The nanobody in this run covers one side of a helix, along with the neighbouring loops and short strands, on a ribonuclease H1 N-terminal domain-containing protein from Helotiales fungi. In the starting model, its framework also lies against the target's C-terminal tail.

Target sequence: MAKKNYYAVLCGYIAPAICTSWGIAQPLVSGYSGSVYKGFKTLDEAIEFMEAEGHLNHLFFRGSEEGERAPAKGDPRYFAVANGEHVGIYDYYESGAQNEIKNYSHACHKAFRSRHEAEGFIKEYQTTAELVVSSRQDEDNARTLDVLMGGLRLE

Starting nanobody: EVQLVESGGGLVQPGGSLRLSCAASGFTFSLYSMSWVRQAPGKGLEWIGRINANGDTRYNPSLKSLVTISRDNSKNTLYLQMNSLRAEDTATYYCARRKNVFTRTFYWGQGTTVTVSS

This is the structural model for those sequences.
């Protein structure tokens, strides 16, 4: 079964943009009030959608796992938690990944056939989330240092 | 339980160099961005820089030419190389990990003290 790996982001923290990975798209839209995005099975469909919406000059974020397929019955499965209570890769949903996401606001996770793909997904999420944090704070806040830090609290 | 333990601090003369280490445990070190932060006596926290899971670094612009952050994922260890140290670099140095990428809260250790004095 074909997997939707292409995301057209019309409204989000960084938009308009086409993303070739959920690990890239999710941080652009999750928690953004009024976000508008749509997933597609092919890049051409996402491009046609953006053109139809009048966005000929959109950004483009290409992930290393572009075109990867979801695990099918019988495939090995690695559950990547890119955002959750603990970031990591789990062999099982119910005894592993679920614990990290079920009570975590805006959790981001996805299953892969290999650990390498799962690692790539997590790292792409982190890179994209960092860009979102930087762009929001740079436009609204005083100092680049303060924006990059986001402030510190002792635990 | 997240644990971060800094080491390598001490007394150093102006112009000297020093490498600090941070041993990490209780999380998948290779998948997290790691930061260095310092606090001079009686001052607020000052961010030094961070290194992400891909090894890409970003630094406080005022310190960029004086510091280098690196990591060894096989040893779960974060490093801070400091050069051309000055008296104003006297501080407690902390390694830190954001609790998540969107938050301003961190795990950090007890720190290691660097004193730059003649």
């Amino acid at each position: 079964m074909a997997k939707k790996n292409y995301y057209a982001v019309l409204c989000g923290y960084i938009a308009p943009a086409i993303c070739t990975s959920w690990g890239i798209a999710q941080p652009l839209v999750s928690g953004y009030s009024g976000s508008v995005y749509k997933g597609f099975k092919t890049l051409d469909e996402a491009i046609e959608f953006m053109e139809a919406e009048g966005h000929l000059n959109h950004l483009f974020f290409r992930g290393s796992e572009e075109g990867e397929r979801a695990p099918a019955k019988g495939d090995p499965r690695y559950f990547a938690v890119a955002n959750g209570e603990h970031v990591g890769i789990y062999d099982y949903y119910e005894s592993g990944a679920q614990n990290e996401i079920k009570n975590y606001s805006h959790a981001c996770h996805k299953a892969f056939r290999s650990r390498h793909e799962a690692e790539g997904f997590i790292k792409e999420y982190q890179t994209t989330a960092e860009l979102v944090v930087s762009s929001r704070q740079d436009e609204d806040n005083a100092r680049t240092l303060d924006v990059l830090m986001g402030g510190l609290r002792l635990e | 339980e997240v644990q971060l333990v800094e080491s390598g601090g001490g007394l150093v003369q102006p112009g000297g160099s020093l490498r600090l280490s941070c041993a990490a445990s209780g999380f998948t070190f290779s998948l997290y961005s790691m930061s260095w932060v310092r606090q001079a006596p009686g001052k607020g926290l000052e961010w030094i820089g961070r290194i992400n899971a891909n090894g890409d670094t970003r630094y406080n612009p005022s310190l960029k030419s004086l510091v280098t952050i690196s990591r060894d994922n096989s040893k779960n260890t974060l490093y801070l190389q400091m050069n051309s140290l000055r008296a104003e670099d006297t501080a407690t140095y902390y390694c830190a990990r954001r609790k998540n990428v969107f938050t301003r809260t961190f795990y950090w250790g007890q720190g290691t003290t660097v004193t730059v004095s003649s």

Every structure here is predicted, and every effect comes from comparing modelled interfaces, not from measurement. Residues are numbered sequentially along each chain, without an antibody scheme, and mutations are always in the binder.

The first variant is Y32D+F102V+R104H. Tyr32 in CDR1 rests on the target's Val87 and hydrogen-bonds to its backbone. In CDR3, Phe102 covers the target's Ala129 and Val133, while Arg104 grazes its Gln137 and tail. Predicted affinity decreases, and the binder cannot be placed reliably. Losing two aromatic contacts is a plausible cause.

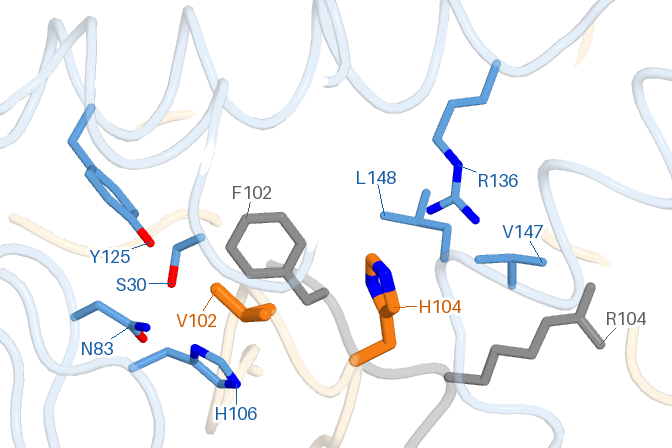
F102V and R104H, with old side chains gray, new ones orange and target residues, including Tyr125 and Arg136, blue. Here and below, any dashes link polar atoms that lie close in one sampled model; the text counts only contacts that most of the models share.

R58A+K99V replaces Arg58 in CDR2, which hydrogen-bonds to the target's Ser134, and Lys99 in CDR3, which forms a salt bridge with its Glu155. The modelled interaction is about as strong as before. Neither new residue makes a lasting contact, suggesting that these polar links contribute little, as is common near solvent. The starting design stays.

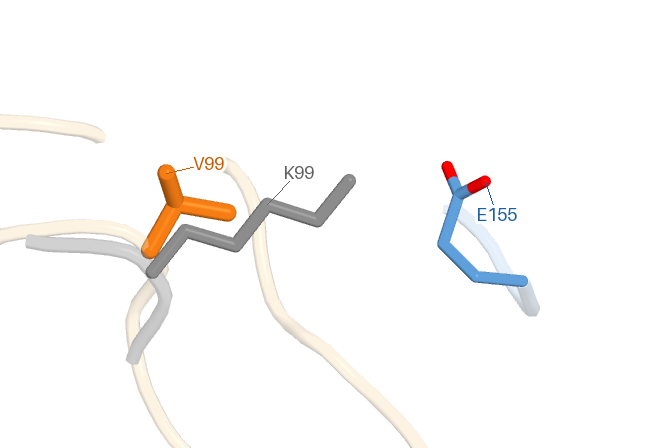
K99V beside the target's Glu155.

In S30G+R50T+R104N, the main contact changed is the salt bridge from Arg50 in CDR2 to the target's Glu130. Ser30 only brushes the target's Lys123, and Arg104 is similarly peripheral. The combination is expected to hurt, and it yields no dependable pose. The lost charge pair is the likeliest explanation, though it is not tested alone.

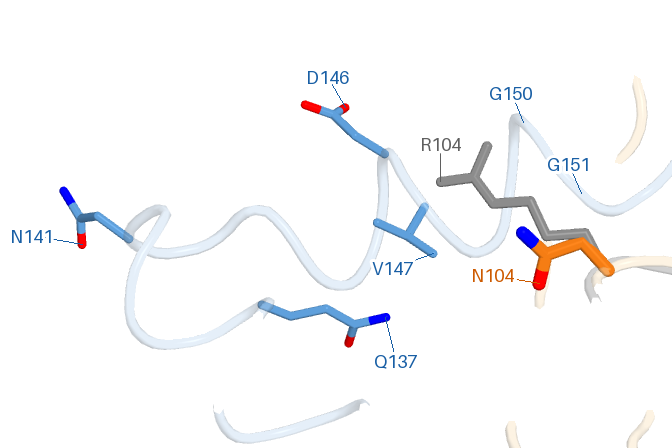
R104N with the target's Gln137, Asp146 and Gly150.

A53V+D56N alters two CDR2 residues: Ala53 lies against the target's Lys123, and Asp56 has no regular partner. Predicted affinity increases greatly, making this the best design so far. Val53 reaches the target's Gln126 as well as Lys123, and the binder's Asn100 gains a hydrogen bond to the target's Asn83. Valine may fill space along the carbon stems of the helix's polar side chains. Asn56 stays out of contact, but removing a negative charge could also matter. Both mutations carry forward.

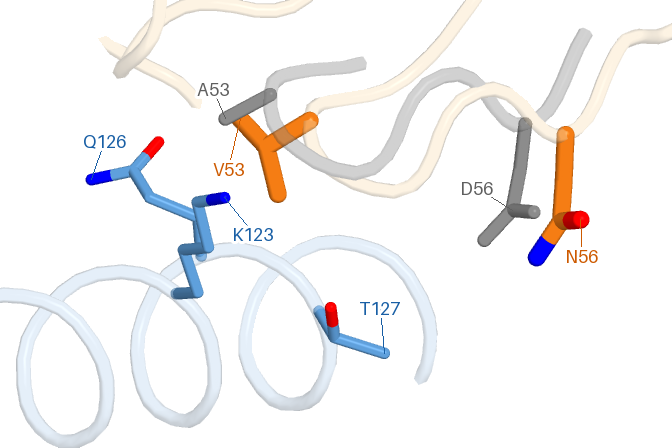
A53V and D56N with the target's Lys123, Gln126 and Thr127.

T28D changes a CDR1 threonine that skims the target's Val87 and Gly88. The modelled interaction gets weaker. The binder shifts, and Asp28 adds only a faint touch on the target's Ile89. A charge may be poorly compensated beside this nonpolar patch.

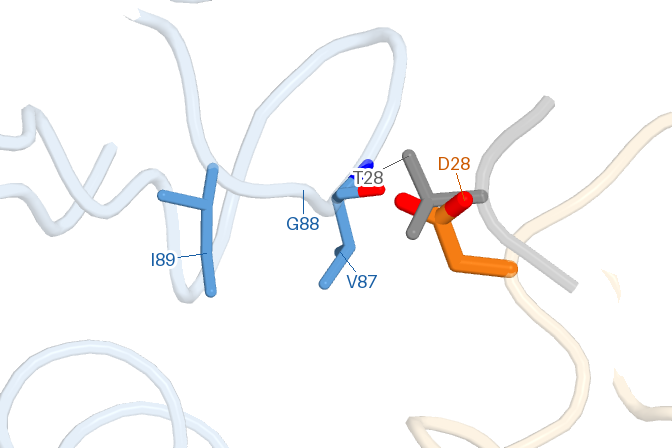
T28D near the target's Val87, Gly88 and Ile89.

T28D+L31F+F106Y combines that mutation with changes to Leu31 in CDR1, which sits against the target's Val87, Ile122 and Lys123, and Phe106 in CDR3, now against its Gly151. Predicted affinity increases, and all three join the best design so far. In an adjusted pose, Phe31 keeps leucine's partners and adds the target's Gly88, Ile89 and Glu119, while Tyr106 has no stable contact. The ring spans the surface between strand and helix, making it the probable contributor, especially since T28D alone is unfavorable.

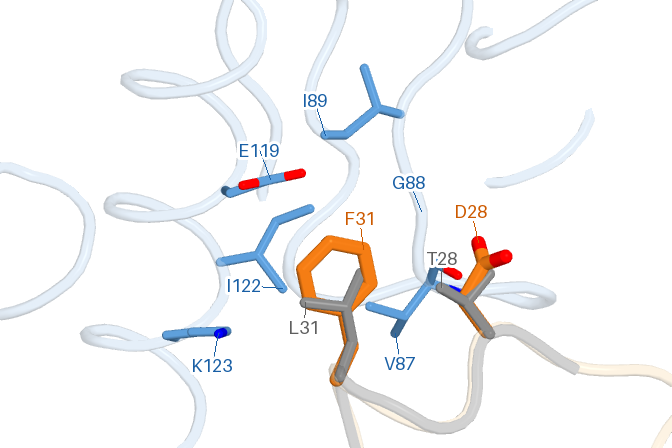
L31F and T28D with the target's Val87, Ile89, Glu119 and Ile122.

F31M+N54S replaces that ring along with Asn54 in CDR2, which hydrogen-bonds to the target's Thr127. The modelled interaction gets much weaker, with no convincing placement. Flexible methionine may be a poor substitute for a flat ring, and serine may be too short to keep the bond.

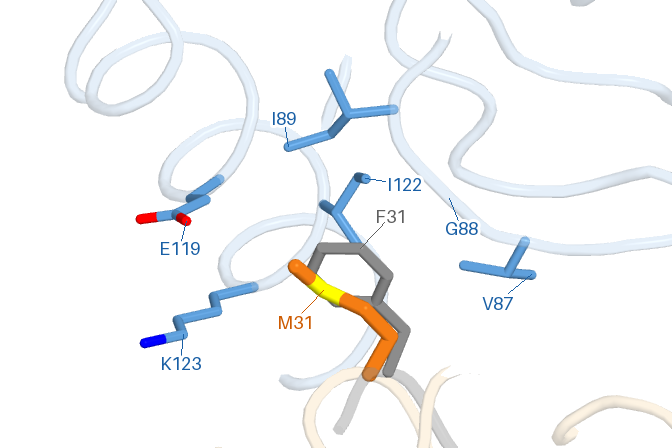
F31M among the target's Val87, Ile89 and Ile122.

Y32N exchanges the tyrosine lying on the target's Val87 for a small amide. Predicted affinity decreases sharply. Asn32 makes no consistent contact and the binder moves, bringing its framework Trp108 onto the target's Leu154. This single change suggests that the tyrosine helps hold CDR1 on the target's loop.

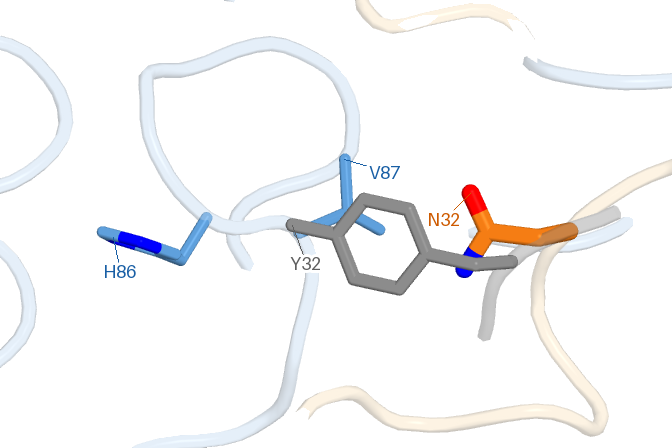
Y32N next to the target's His86 and Val87.

R98L+K99G acts on CDR3, where Arg98 just reaches the target's Val133 and Lys99 now has no steady partner. The pair is expected to hurt considerably. Neither replacement engages the target. As the pose shifts, the binder's Val101 meets the target's Val133, and Phe102 leaves the target's Tyr125 and Ala129 for its Pro27 and His106. The original residues may support the shape of CDR3, which glycine could loosen.

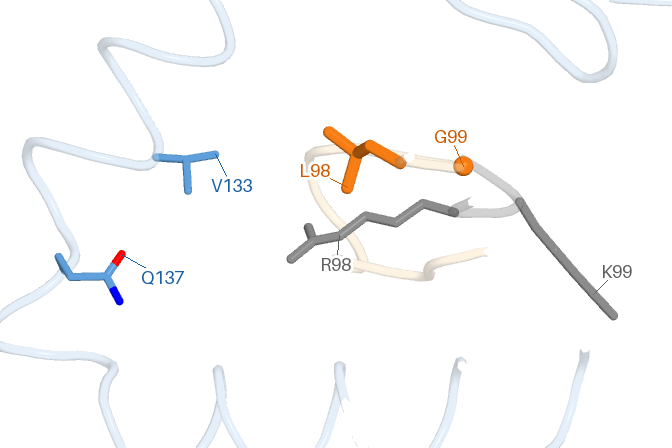
R98L and K99G with the target's Val133 and Gln137.

D28Q+S30A+V53Y changes the lightly engaged Asp28 and Ser30, plus the valine on the target's Lys123 and Gln126. Predicted affinity decreases by a wide margin. New hydrogen bonds do form, from Gln28 to the backbone of the target's Ile89 and from Tyr53 to its Thr127 and Lys123 backbone. However, the binder moves: Phe31 leaves the target's Lys123, and Ser33 and Asn54 lose their bonds to its Glu130 and Thr127. The bulky tyrosine may gain its contacts by displacing its neighbours.

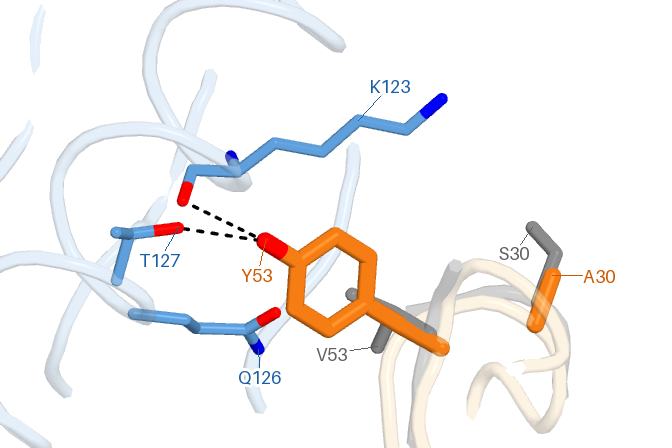
V53Y and S30A with the target's Lys123, Gln126 and Thr127.

F31M+F102V swaps out two rings, Phe31 between strand and helix and Phe102 on the target's Tyr125, Ala129 and Val133. The modelled interaction gets far weaker, and the pose is uncertain. Both replacements are hydrophobic, so size and shape probably matter at one or both sites.

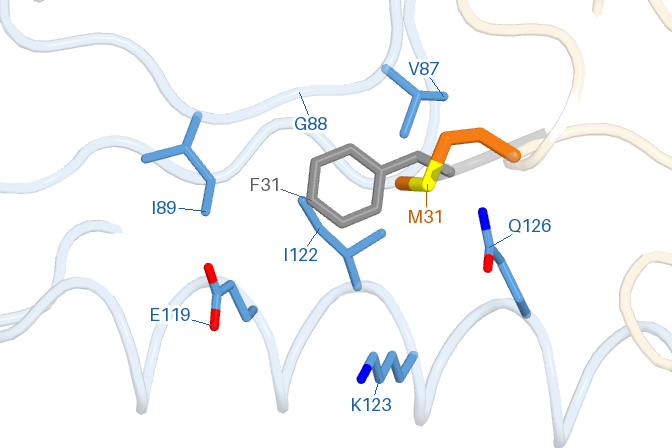
F31M with the target's Val87, Ile122 and Gln126.

D28T+F31L+V53A restores the starting residues where Asp28 skims the target's strand, Phe31 bridges to its helix and Val53 meets its Lys123 and Gln126. Predicted affinity decreases steeply, and no reliable pose emerges. The retained D56N and F106Y thus appear insufficient to sustain the earlier gains.

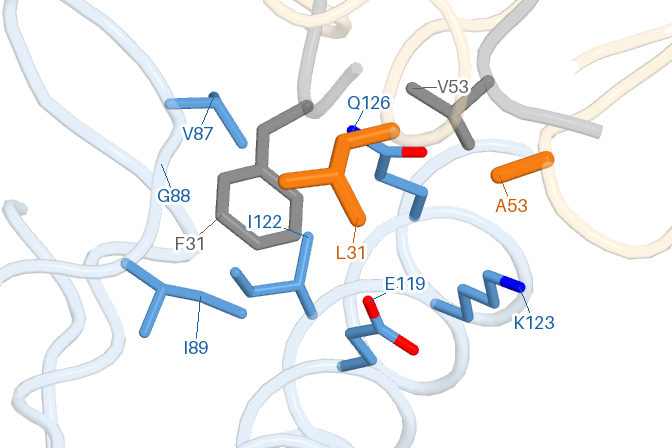
F31L and V53A with the target's Val87, Lys123 and Gln126.

R98W+F102R puts a large ring at Arg98, on the fringe of the target's Val133, and a charge at Phe102, on its helix. This is expected to hurt badly, and the model finds no trustworthy arrangement. Arginine probably suits the nonpolar patch poorly, while tryptophan may distort CDR3.

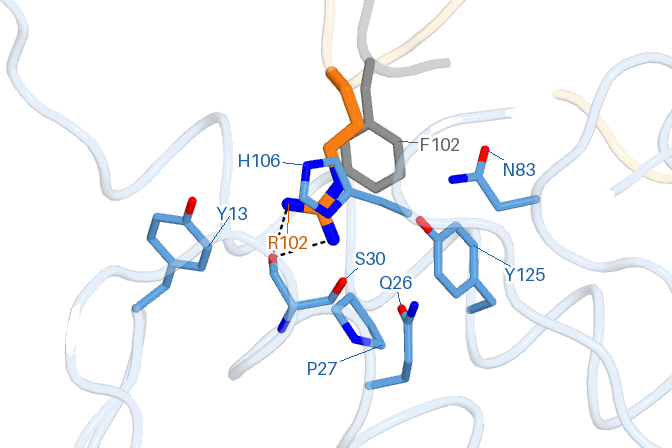
F102R with the target's Pro27, His106 and Tyr125.

N54I replaces the asparagine hydrogen-bonded to the target's Thr127. The modelled interaction gets stronger, and this becomes the best design so far. The pose adjusts, with Ile54 lying against the same threonine. Threonine carries a methyl group as well as a hydroxyl, so nonpolar contact may be worth more here than a hydrogen bond that competes with water.

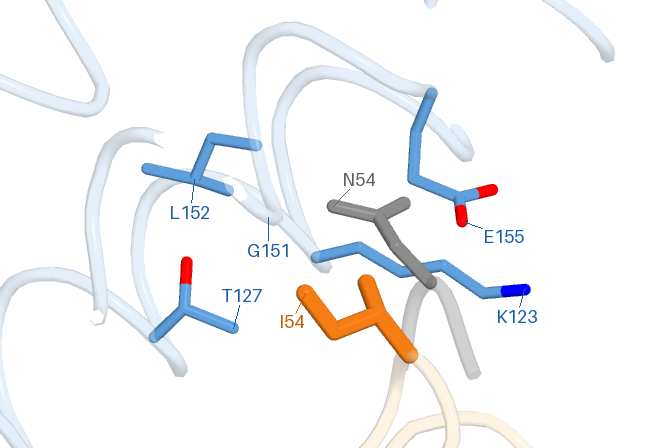
N54I with the target's Lys123 and Thr127.

F31Q+V53R makes polar residues of Phe31 and Val53, which both touch the target's Lys123. Predicted affinity decreases greatly, leaving the binder without a clear position. Glutamine lacks the ring's broad nonpolar face, and arginine may be repelled by the lysine.

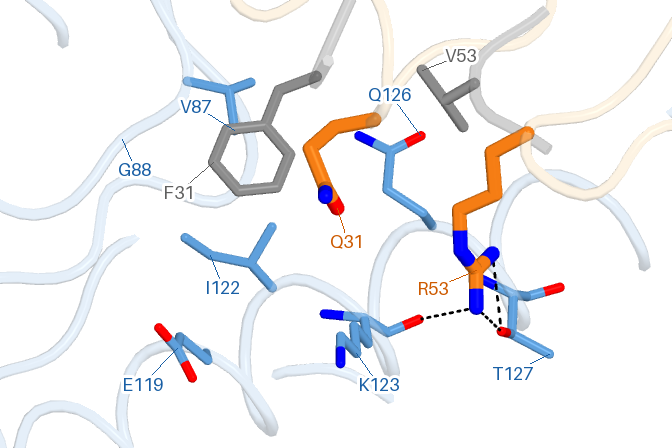
F31Q and V53R with the target's Ile122, Lys123 and Gln126.

F31L changes only the ring between the target's strand and helix. The modelled interaction gets weaker. In a shifted pose, Leu31 keeps the target's Val87, Ile122 and Lys123 but loses Gly88, Ile89 and Glu119. This isolates the benefit of phenylalanine, which probably comes from its wider coverage.

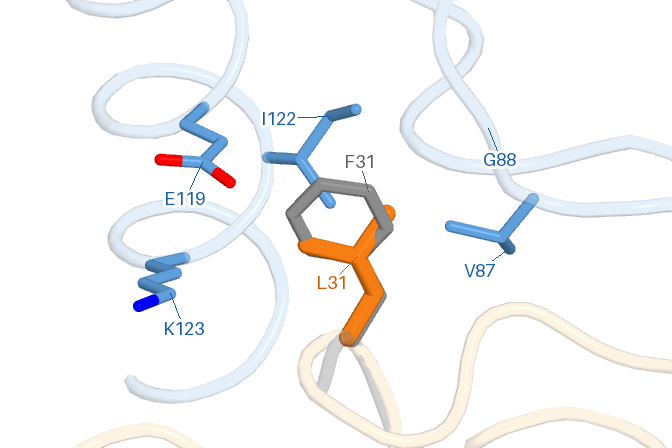
F31L near the target's Val87, Glu119 and Ile122, with the old binder laid onto the new pose.

V101G removes the CDR3 side chain resting on the target's Ala129 and Glu130. Predicted affinity decreases. The binder resettles, with the Gly101 backbone bonding to the target's Asn83, Asn100 bonding to its Gly84 and Glu85 backbone, and Phe102 meeting its Tyr13. Meanwhile, Tyr32 and Asn100 lose hydrogen bonds to the target's Val87 and Tyr104, and Ile54 leaves its Thr127. Valine seems to help keep all three loops seated.

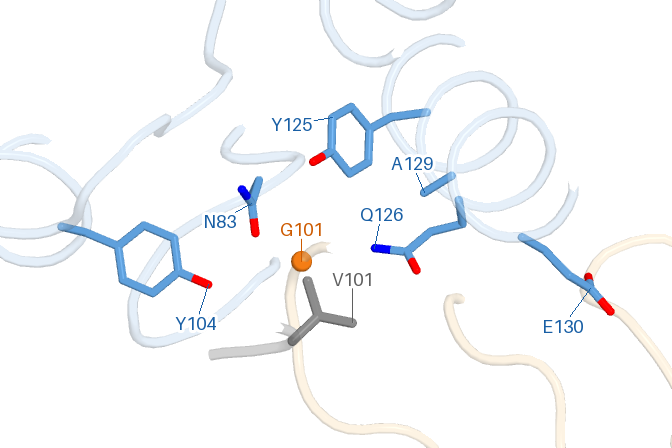
V101G with the target's Asn83, Ala129 and Glu130.

D28W+F31Y+Y32K changes the CDR1 residues around the target's Val87: the glancing Asp28, the bridging Phe31 and the backbone-bonded Tyr32. The modelled interaction gets much weaker, with no credible pose to explain why. Losing Tyr32 may be enough, given Y32N, so tyrosine at position 31 cannot be judged separately.

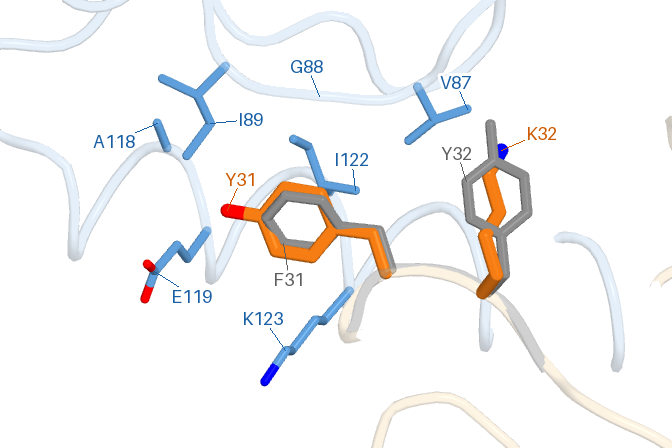
F31Y and Y32K near the target's Val87, Ile89 and Ile122, with the variant laid onto the earlier design's pose.

The best design overall carries T28D+L31F+A53V+N54I+D56N+F106Y. Its predicted affinity is far above that of the starting nanobody, and its interface is modelled with moderate confidence.

Final nanobody: EVQLVESGGGLVQPGGSLRLSCAASGFDFSFYSMSWVRQAPGKGLEWIGRINVIGNTRYNPSLKSLVTISRDNSKNTLYLQMNSLRAEDTATYYCARRKNVFTRTYYWGQGTTVTVSS

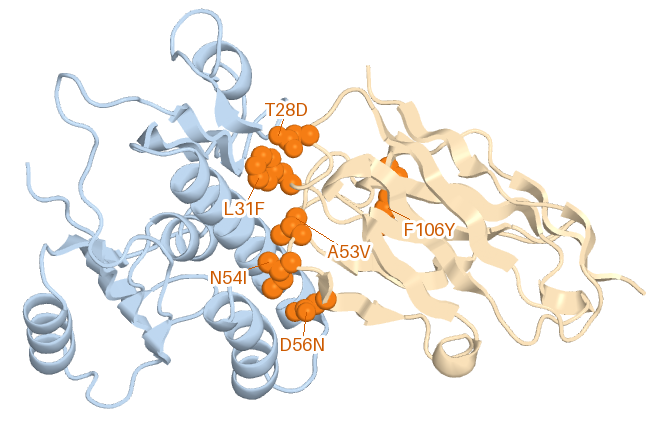
The final complex, with the target pale blue, the binder pale orange and side chains that differ from the start as orange spheres.

Against this target, the predictions favor aromatic residues in CDR1: Phe31 spanning the target's strand and helix, and Tyr32 on its Val87. In CDR2 they favor compact, branched nonpolar side chains, with Val53 on the target's Lys123 and Gln126 and Ile54 on its Thr127. In CDR3, Val101 and Phe102 cover the helix around the target's Ala129. The salt bridge from Arg50 to the target's Glu130 also looks worth keeping, although the evidence for binder positions 50, 53 and 102 comes only from combined mutations.

The predictions argue against shrinking the rings at 31, 32 and 102, placing bulky or positive residues at 53, and introducing glycine into CDR3. They favor preserving the close fit across all three loops over adding hydrogen bonds that disturb it.